# Editing a nanobody against a Rhodococcus DUF3263 protein

The target was a DUF3263 domain-containing protein from Rhodococcus.

Target sequence: MMYSDDDAMLEFAKQWYPYGGGDDSDIFVEFGLPASAYFRRLAKLVEGSRGRRLSPEQIQGIRTVVRFRLARRQTAA

Starting nanobody, numbered sequentially along the chain: QVQLVETGGGLVQPGGSLKLSCAASGSVSSIVSRGWYRQAPGKQRELVATMLRSGFTMSEDSVKGRFTISRDNAKNTVYLQMNSLKPEDTAVYYCNADTSLEGFPEYWGQGTQVTVSS

The two are predicted to dock like this:
Amino acid sequence: MMYSDDDAMLEFAKQWYPYGGGDDSDIFVEFGLPASAYFRRLAKLVEGSRGRRLSPEQIQGIRTVVRFRLARRQTAA
Amino acid sequence: QVQLVETGGGLVQPGGSLKLSCAASGSVSSIVSRGWYRQAPGKQRELVATMLRSGFTMSEDSVKGRFTISRDNAKNTVYLQMNSLKPEDTAVYYCNADTSLEGFPEYWGQGTQVTVSS
Repeated sequence: MMYSDDDAMLEFAKQWYPYGGGDDSDIFVEFGLPASAYFRRLAKLVEGSRGRRLSPEQIQGIRTVVRFRLARRQTAA
Repeated sequence: QVQLVETGGGLVQPGGSLKLSCAASGSVSSIVSRGWYRQAPGKQRELVATMLRSGFTMSEDSVKGRFTISRDNAKNTVYLQMNSLKPEDTAVYYCNADTSLEGFPEYWGQGTQVTVSS
């Protein structure tokens, strides 16, 4: 498969999942995305063909972080 | 296989404190993260706090500064220290563990009731 932003997002996740997945500002600097958009795409990446190269610990660690970061969505008045 | 047992729930007045415990047994080395969720009547279960294998913790905004997740690795136990309790904290609290076992099963405790009322 050719190089893509998806590969960069997965490599960023491998580095930062042990520490909560990366600060919102770092994610924006790296990818130009809001954190929610990044983690929604990461959720799909970890479950797809690119995720097959991850260890079981990496997969579950990333899933845990994605679940937490997406659950932080707030309803604003 | 992992078994989780919660203890420490109860009835407490507003402003009070409780400490929940979640002891794990079985394939505990497979646990990647431990967390606490809560579910109030008529509401969806919500994530309260989680701890990664690294020890890094994450807490939902409404409980930051009031609830602290911690662990004792020798006892395979995670805790949720709940301070400054409010009536809206009333819920069944569940502990959870995500594992790296085949199939990536997650495990849940039985739940412990926390009631904050005068």

Every structure and binding outcome here is a prediction from a modelled interface, and none was measured.

## Mutant 1: T50V, F56I, S100K

The starting design served as the first reference. In its CDR2, Thr50 lay against target Phe68, and Phe56 against target Tyr19 and Gly20. In CDR3, Ser100 touched target Pro56. The binder with these three edits was predicted to be a far weaker hit than the reference.

It could not be placed confidently on the target. Losing a flat ring or crowding the proline with a long lysine may have been responsible.

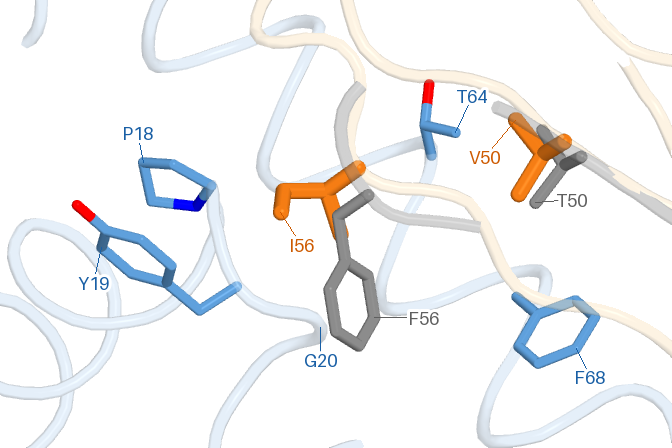
F56I and T50V, with old side chains gray, new ones orange, and target Pro18, Tyr19, Gly20, Thr64 and Phe68 blue. These views use one predicted model apiece and draw its polar contacts as dashes; the text goes by what most predictions agree on, which may be fewer bonds.

## Mutant 2: S54F, F104H

CDR2 Ser54 touched target Pro18 and hydrogen-bonded to its backbone, while CDR3 Phe104 covered target Pro56, Ile59, Gln60 and Arg63. With both replaced, predicted binding deteriorated versus the reference.

No reliable pose emerged. A phenylalanine side chain cannot make serine's hydrogen bond, one plausible cost, though the more polar histidine may also have mattered.

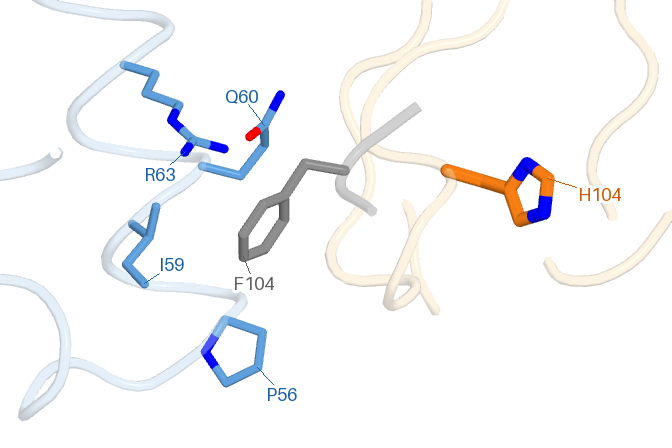
F104H beside target Pro56, Ile59, Gln60 and Arg63.

## Mutant 3: D98L, F104T, P105S

In CDR3, Asp98 had a hydrogen bond to target Thr64 and a salt bridge to target Arg67. Phe104 rested on the same target helix, and Pro105 had no stable contact. Judged against the reference, the edits conferred improved predicted binding, and all three were carried forward.

Binder Leu98 lay across target Gln60, Thr64 and Arg67, and binder Glu106 took over the salt bridge. In the edited loop, Thr104 made no lasting contact, but Ser105 hydrogen-bonded to target Gln60 through both backbone and side chain. Elsewhere, binder Leu52 left target Val65, and binder Lys64 no longer sat near the like-charged target Arg72. The combination probably gained nonpolar packing while keeping a charge pair.

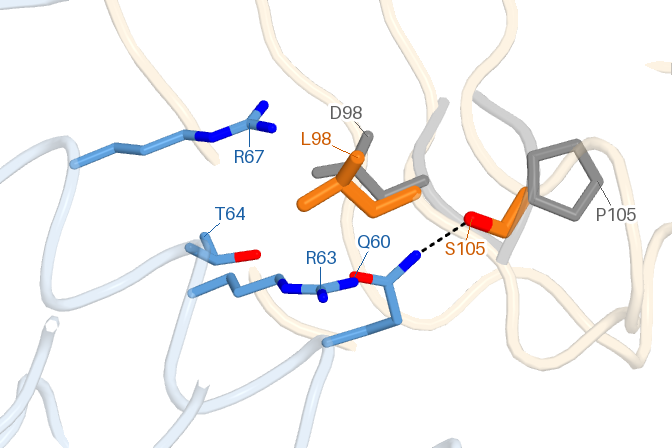
D98L and P105S with target Gln60, Arg63, Thr64 and Arg67.

## Mutant 4: E102D, G103F

Neither Glu102 nor Gly103 in CDR3 had a consistent target partner. The binder with both edits was a stronger predicted hit and became the reference.

Its Phe103 settled on target Pro56 and Ile59 and made a backbone hydrogen bond to target Arg63, whereas its Asp102 only grazed target Pro56 and Gln60. Binder Ser100 gained contact with target Glu57, and binder Ser105 lost its side-chain bond to target Gln60. A ring covering a nonpolar patch seemed the likeliest benefit, although neither edit was tested alone.

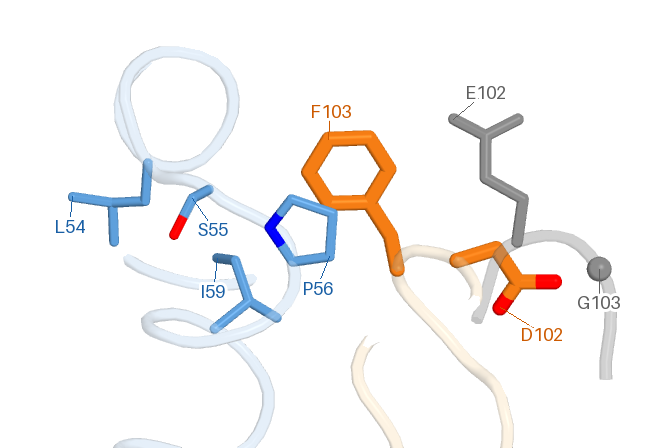
G103F and E102D near target Pro56 and Ile59, with the old binder laid onto the new pose.

## Mutant 5: R53S, T99I

CDR2 Arg53 formed a salt bridge with target Glu57, and the backbone of CDR3 Thr99 hydrogen-bonded to target Gln60. Modelled binding deteriorated sharply versus the reference after these edits.

The binder kept the backbone bond through Ile99, but its Ser53 had no steady partner. The missing charge pair was the most visible explanation, though a cost from the bulkier isoleucine remained possible.

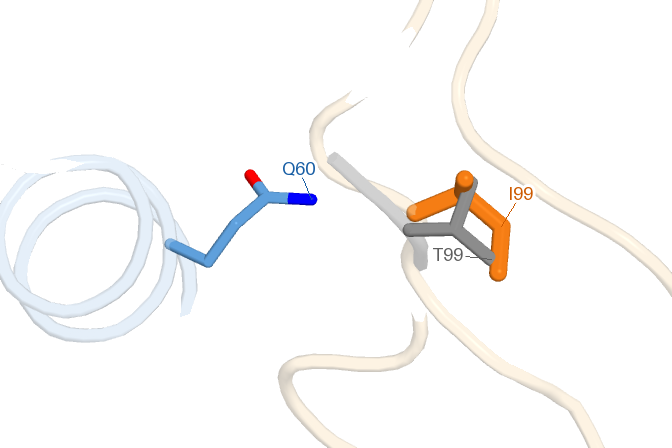
T99I beside target Gln60, with the old binder laid onto the new pose.

## Mutant 6: F56M, S100K

Binder Phe56 leaned on target Tyr19 and Gly20, and binder Ser100 on target Pro56 and Glu57. Judged against the reference, the pair conferred greatly diminished computed binding.

The binding pose was uncertain. As in mutant 1, the ring was removed and a lysine added together, so lost packing could not be separated from crowding.

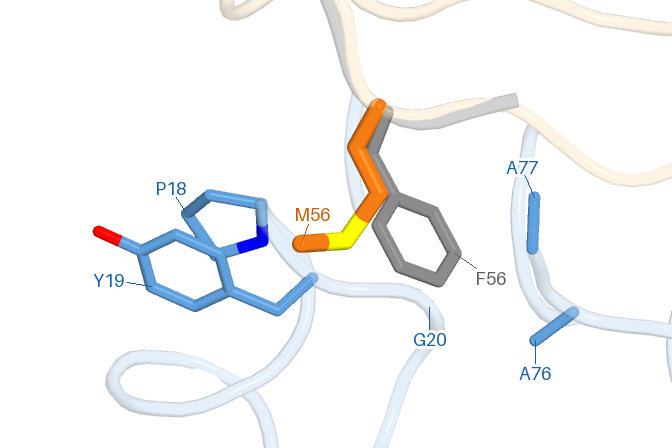
F56M near target Pro18, Tyr19 and Gly20, overlaid on the earlier design's pose.

## Mutant 7: S59Q, L98A

CDR2 Ser59 only brushed target Phe68, while binder Leu98 spanned target Gln60, Thr64 and Arg67. This mutant was predicted to be a much weaker hit than the reference.

It found no dependable placement. Alanine was probably too short to fill leucine's space against the helix, though the larger glutamine may have contributed.

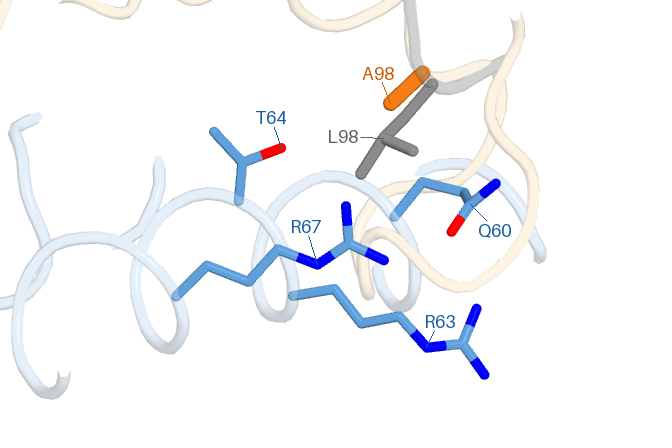
L98A with target Gln60, Arg63, Thr64 and Arg67, overlaid on the earlier design's pose.

## Mutant 8: S33N, F103V, T104D

CDR1 Ser33 touched and hydrogen-bonded to target Thr64. Binder Phe103 covered target Pro56 and Ile59, and binder Thr104 skimmed target Gln60 and Arg63. Predicted binding deteriorated steeply versus the reference.

Binder Asn33 kept serine's contacts, binder Asp104 gained a salt bridge to target Arg63, and binder Met58 reached target Val65. The new Val103 preserved the backbone bond to target Arg63 but lost the ring's packing, which may have outweighed those gains.

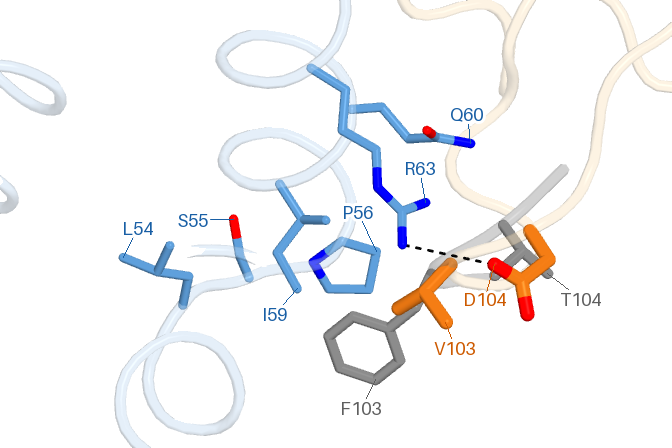
F103V and T104D with target Pro56, Ile59, Gln60 and Arg63.

## Mutant 9: M58T, L98I

CDR2 Met58 rested on target Phe68, and binder Leu98 on target Gln60, Thr64 and Arg67. Judged against the reference, these edits conferred much poorer modelled binding.

No trustworthy pose was obtained. Both replacements branch close to the backbone and may have fitted the helix poorly, even though isoleucine is about as nonpolar as leucine.

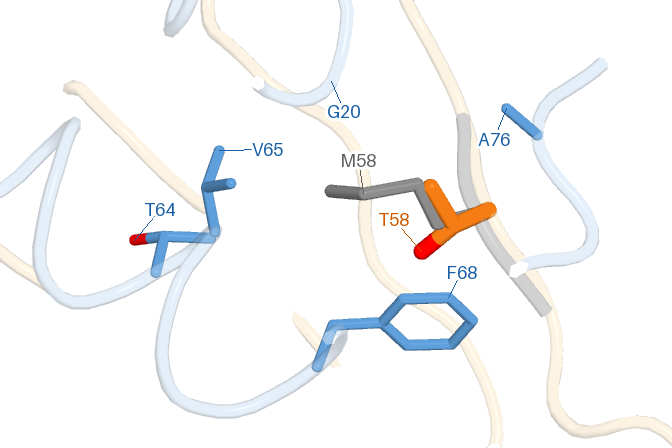
M58T near target Thr64, Val65 and Phe68, overlaid on the earlier design's pose.

## Mutant 10: S33G, S59A, F103Q

Binder Ser33 bonded to target Thr64, binder Ser59 grazed target Phe68, and binder Phe103 sat over target Pro56 and Ile59. The binder with all three replaced was a far weaker predicted hit than the reference.

Its position on the target was unresolved. Removing a bonding hydroxyl and putting a polar amide over a nonpolar patch could each have hurt.

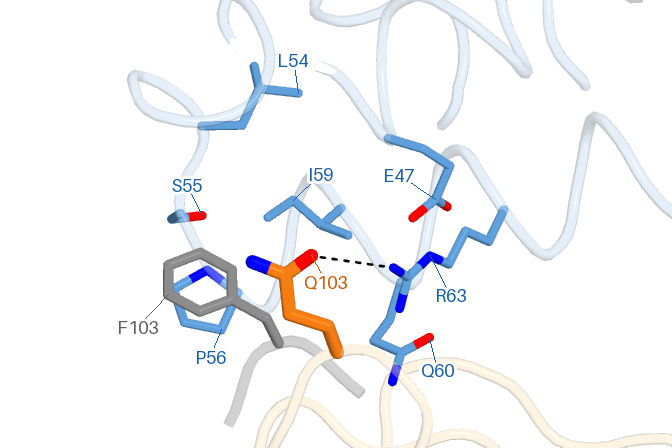
F103Q near target Pro56, Ile59, Gln60 and Arg63.

## Mutant 11: L98D, D102G

Binder Leu98, which lay along target Gln60, Thr64 and Arg67, reverted to aspartate. Binder Asp102, scarcely touching target Pro56 and Gln60, became glycine. Computed binding deteriorated greatly versus the reference.

The binder's Asp98 touched target Gln60 and recovered its original hydrogen bond and salt bridge, while its Gly102 had no steady contact. Binder Leu52 regained target Val65, but binder Thr50, Thr99 and Ser100 lost their links to target Thr64, Gln60 and Glu57, respectively. The restored polar bonds apparently did not compensate for a looser fit, to which glycine's flexibility may have added.

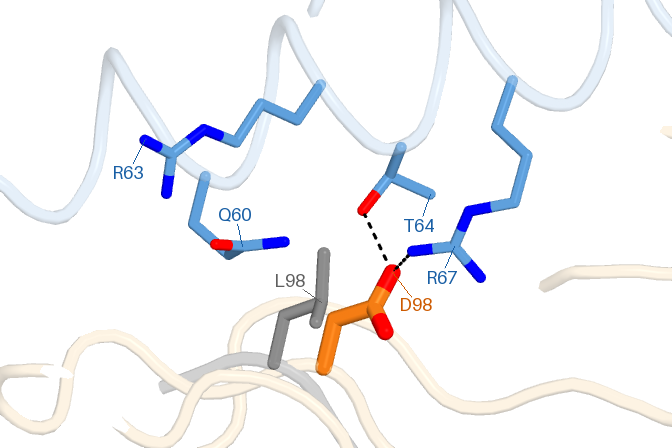
L98D with target Gln60, Arg63, Thr64 and Arg67.

## Mutant 12: V32L, L52H

CDR1 Val32 nestled against target Glu57 and Gln60, and CDR2 Leu52 against target Pro18 and Thr64. Judged against the reference, the edits conferred severely diminished predicted binding.

The complex could not be modelled with confidence. Leucine may have overfilled valine's space, or histidine may have been too polar between the target's loop and helix.

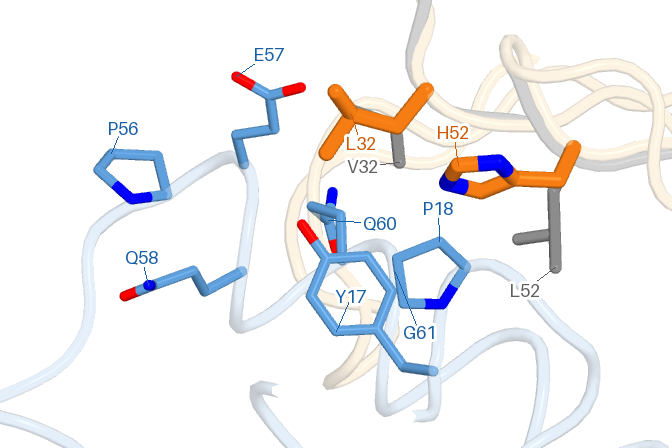
L52H and V32L near target Pro18, Glu57 and Gln60, overlaid on the earlier design's pose.

## Mutant 13: S33A, T50S

In the reference, binder Ser33 and Thr50 both pressed on target Thr64, and the serine also hydrogen-bonded to it. The doubly edited binder was expected to be a much weaker hit.

Its Ala33 still touched that threonine but could not make the bond, and its Ser50 hardly reached it. Only a hydroxyl and a methyl had gone, suggesting that this spot needed a close fit.

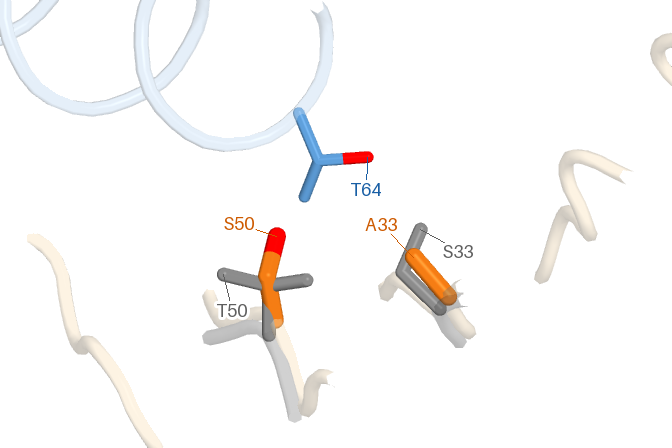
S33A and T50S around target Thr64.

## Mutant 14: T57V, E106Y

CDR2 Thr57 had no regular target contact, while CDR3 Glu106 paired with target Arg67. Modelled binding deteriorated heavily versus the reference.

There was no convincing pose. Neutral tyrosine could not have kept the salt bridge, a likely cost, although an indirect effect of valine on CDR2 was not excluded.

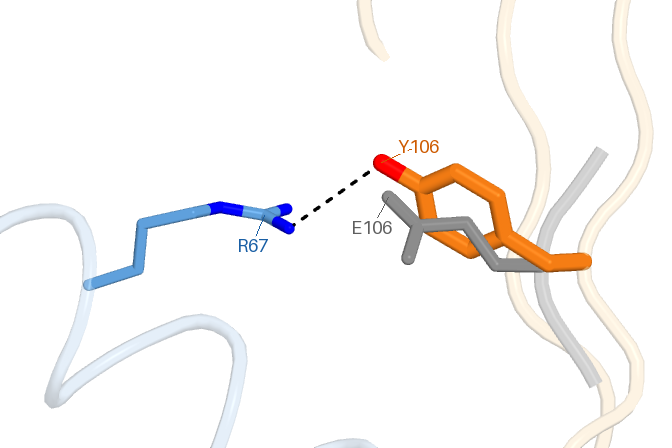
E106Y beside target Arg67.

## Mutant 15: T99S, T104A

Binder Thr99 held target Gln60 through a backbone hydrogen bond, and binder Thr104 lightly touched target Gln60 and Arg63. Judged against the reference, the edits conferred essentially no change in predicted binding, and the mutant was not carried forward.

Binder Ser99 and Ala104 reproduced the old contacts, so neither threonine side chain appeared to contribute much.

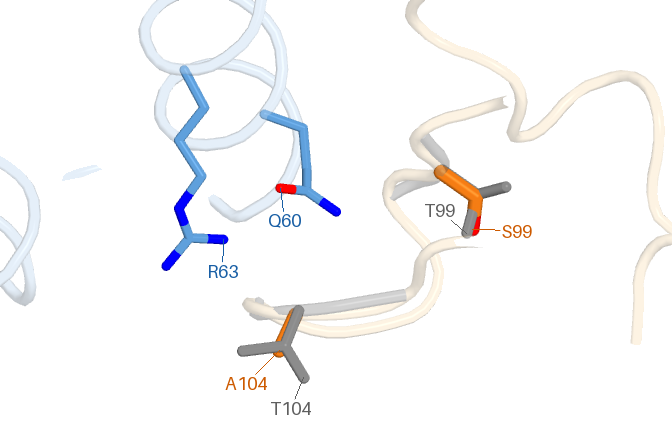
T99S and T104A with target Gln60 and Arg63.

## Mutant 16: S54N, T99S

Binder Ser54 hydrogen-bonded to the backbone of target Pro18, and binder Thr99 used its own backbone to bond to target Gln60. The binder with these edits was a stronger predicted hit and became the reference.

Its Asn54 and Ser99 kept both bonds. Elsewhere, binder Met58, Leu98 and Phe103 gained packing against target Val65, Arg63 and Arg52, respectively. Since T99S had appeared in a neutral mutant, asparagine may have helped the binder seat more closely, but neither edit was isolated.

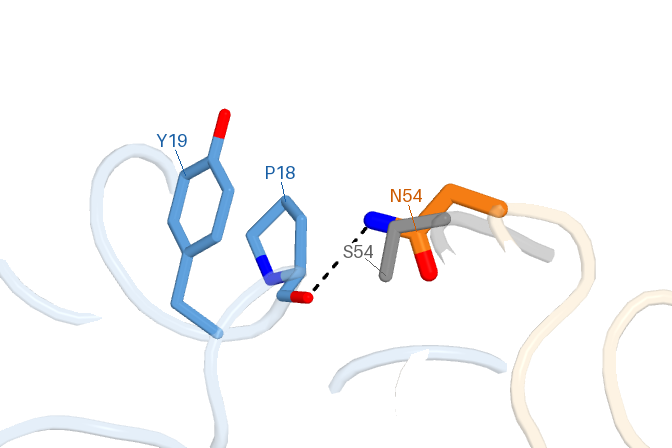
S54N beside target Pro18 and Tyr19.

## Mutant 17: F56N, T104S

Binder Phe56 covered target Pro18, Tyr19 and Gly20, while binder Thr104 just reached target Gln60 and Arg63. Predicted binding deteriorated versus the reference.

The new Asn56 traded the ring's packing for a hydrogen bond to the backbone of target Pro18, and binder Ser104 stayed peripheral. Binder Leu98 shifted from target Arg63 and Thr64 to Arg67. One polar bond probably could not replace a broad contact with the loop.

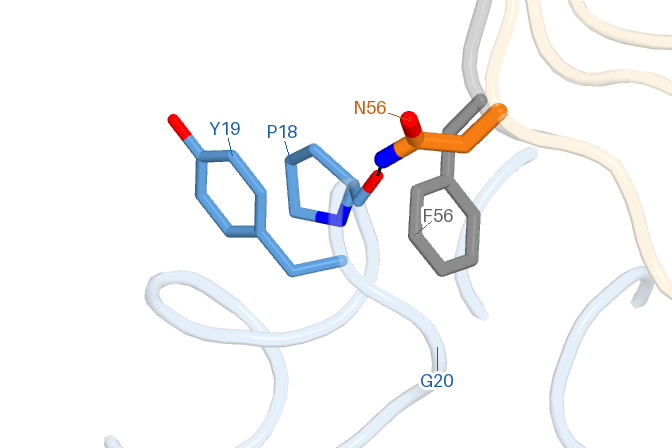
F56N with target Pro18, Tyr19 and Gly20.

## Mutant 18: S33R, F56Y

Binder Ser33 was bonded to target Thr64, and binder Phe56 lay on the target loop from Pro18 to Gly20. Judged against the reference, the edits conferred far weaker computed binding.

No well-defined pose resulted. Arginine was plausibly too large for serine's place, and the effect of tyrosine's extra hydroxyl could not be read separately.

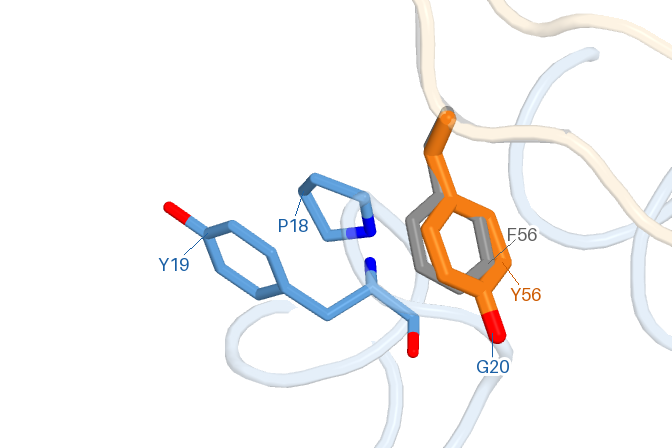
F56Y with target Pro18, Tyr19 and Gly20, overlaid on the earlier design's pose.

## Mutant 19: V32G, D102S

Binder Val32 sat against target Glu57 and Gln60, and binder Asp102 brushed target Pro56 and Gln60. This mutant was predicted to be a far weaker hit than the reference.

Its Gly32 and Ser102 only grazed target Gln60 and Arg63, respectively. Binder Ser33 gained a bond to target Gln60 as binder Ser99 lost one. Binder Leu52 reached target Val65, but binder Leu98 left target Arg63 and Thr64. Removing valine's bulk may have unsettled the neighbouring contacts.

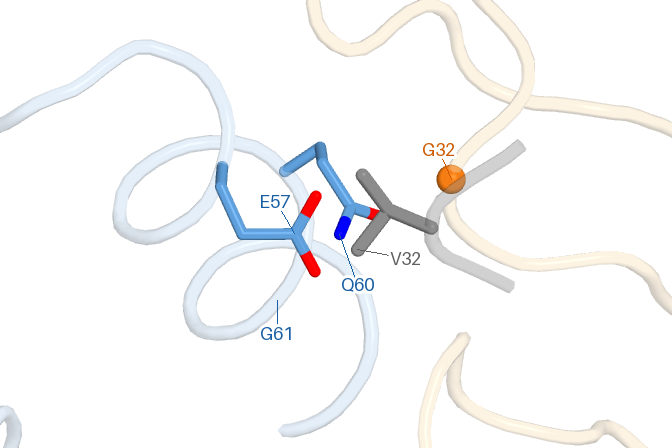
V32G with target Glu57, Gln60 and Gly61.

## The final design

Mutant 16 was the best overall, with predicted binding far better than that of the start. It carried S54N, D98L, T99S, E102D, G103F, F104T and P105S, and its interface was modelled with confidence.

Final sequence: QVQLVETGGGLVQPGGSLKLSCAASGSVSSIVSRGWYRQAPGKQRELVATMLRNGFTMSEDSVKGRFTISRDNAKNTVYLQMNSLKPEDTAVYYCNALSSLDFTSEYWGQGTQVTVSS

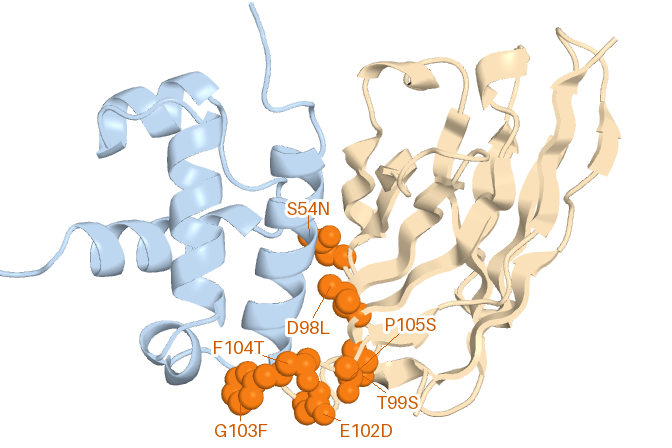
The whole final complex, with the target pale blue, the binder pale orange, and side chains that differ from the start as orange spheres.

## What this target wants from a binder

Because edits always came in groups, the preferences at single positions are inferences. The predictions favored close nonpolar packing along the target's helical face from Pro56 to Phe68. On the binder, that meant an aromatic ring at 103, leucine at 98 and 52, valine at 32 and methionine at 58, with the unedited framework Leu47 also touching target Phe68. Binder Phe56 supplied a second ring, against the target's Pro18 to Gly20 loop.

The favored polar contacts were a small hydroxyl at binder 33 for target Thor64, flanked by binder Thr50, and a compact hydrogen-bond donor at binder 54 for target Pro18. Binder Arg53 and Glu106 offered opposite charges to target Glu57 and Arg67. The binder backbone bonded to target Gln60 at 99 and 105, and to target Arg63 at 103.

Small side chains were interchangeable at binder 99 and 104 in the one mutant that changed only those positions. The predictions disfavored mutants that replaced either ring, altered binder Val32, Ser33 or Leu98, removed a partner from either final salt bridge, or put lysine at binder 100. An added hydrogen bond or salt bridge did not rescue predicted binding when the packing of binder Phe56, Leu98 or Phe103 was given up.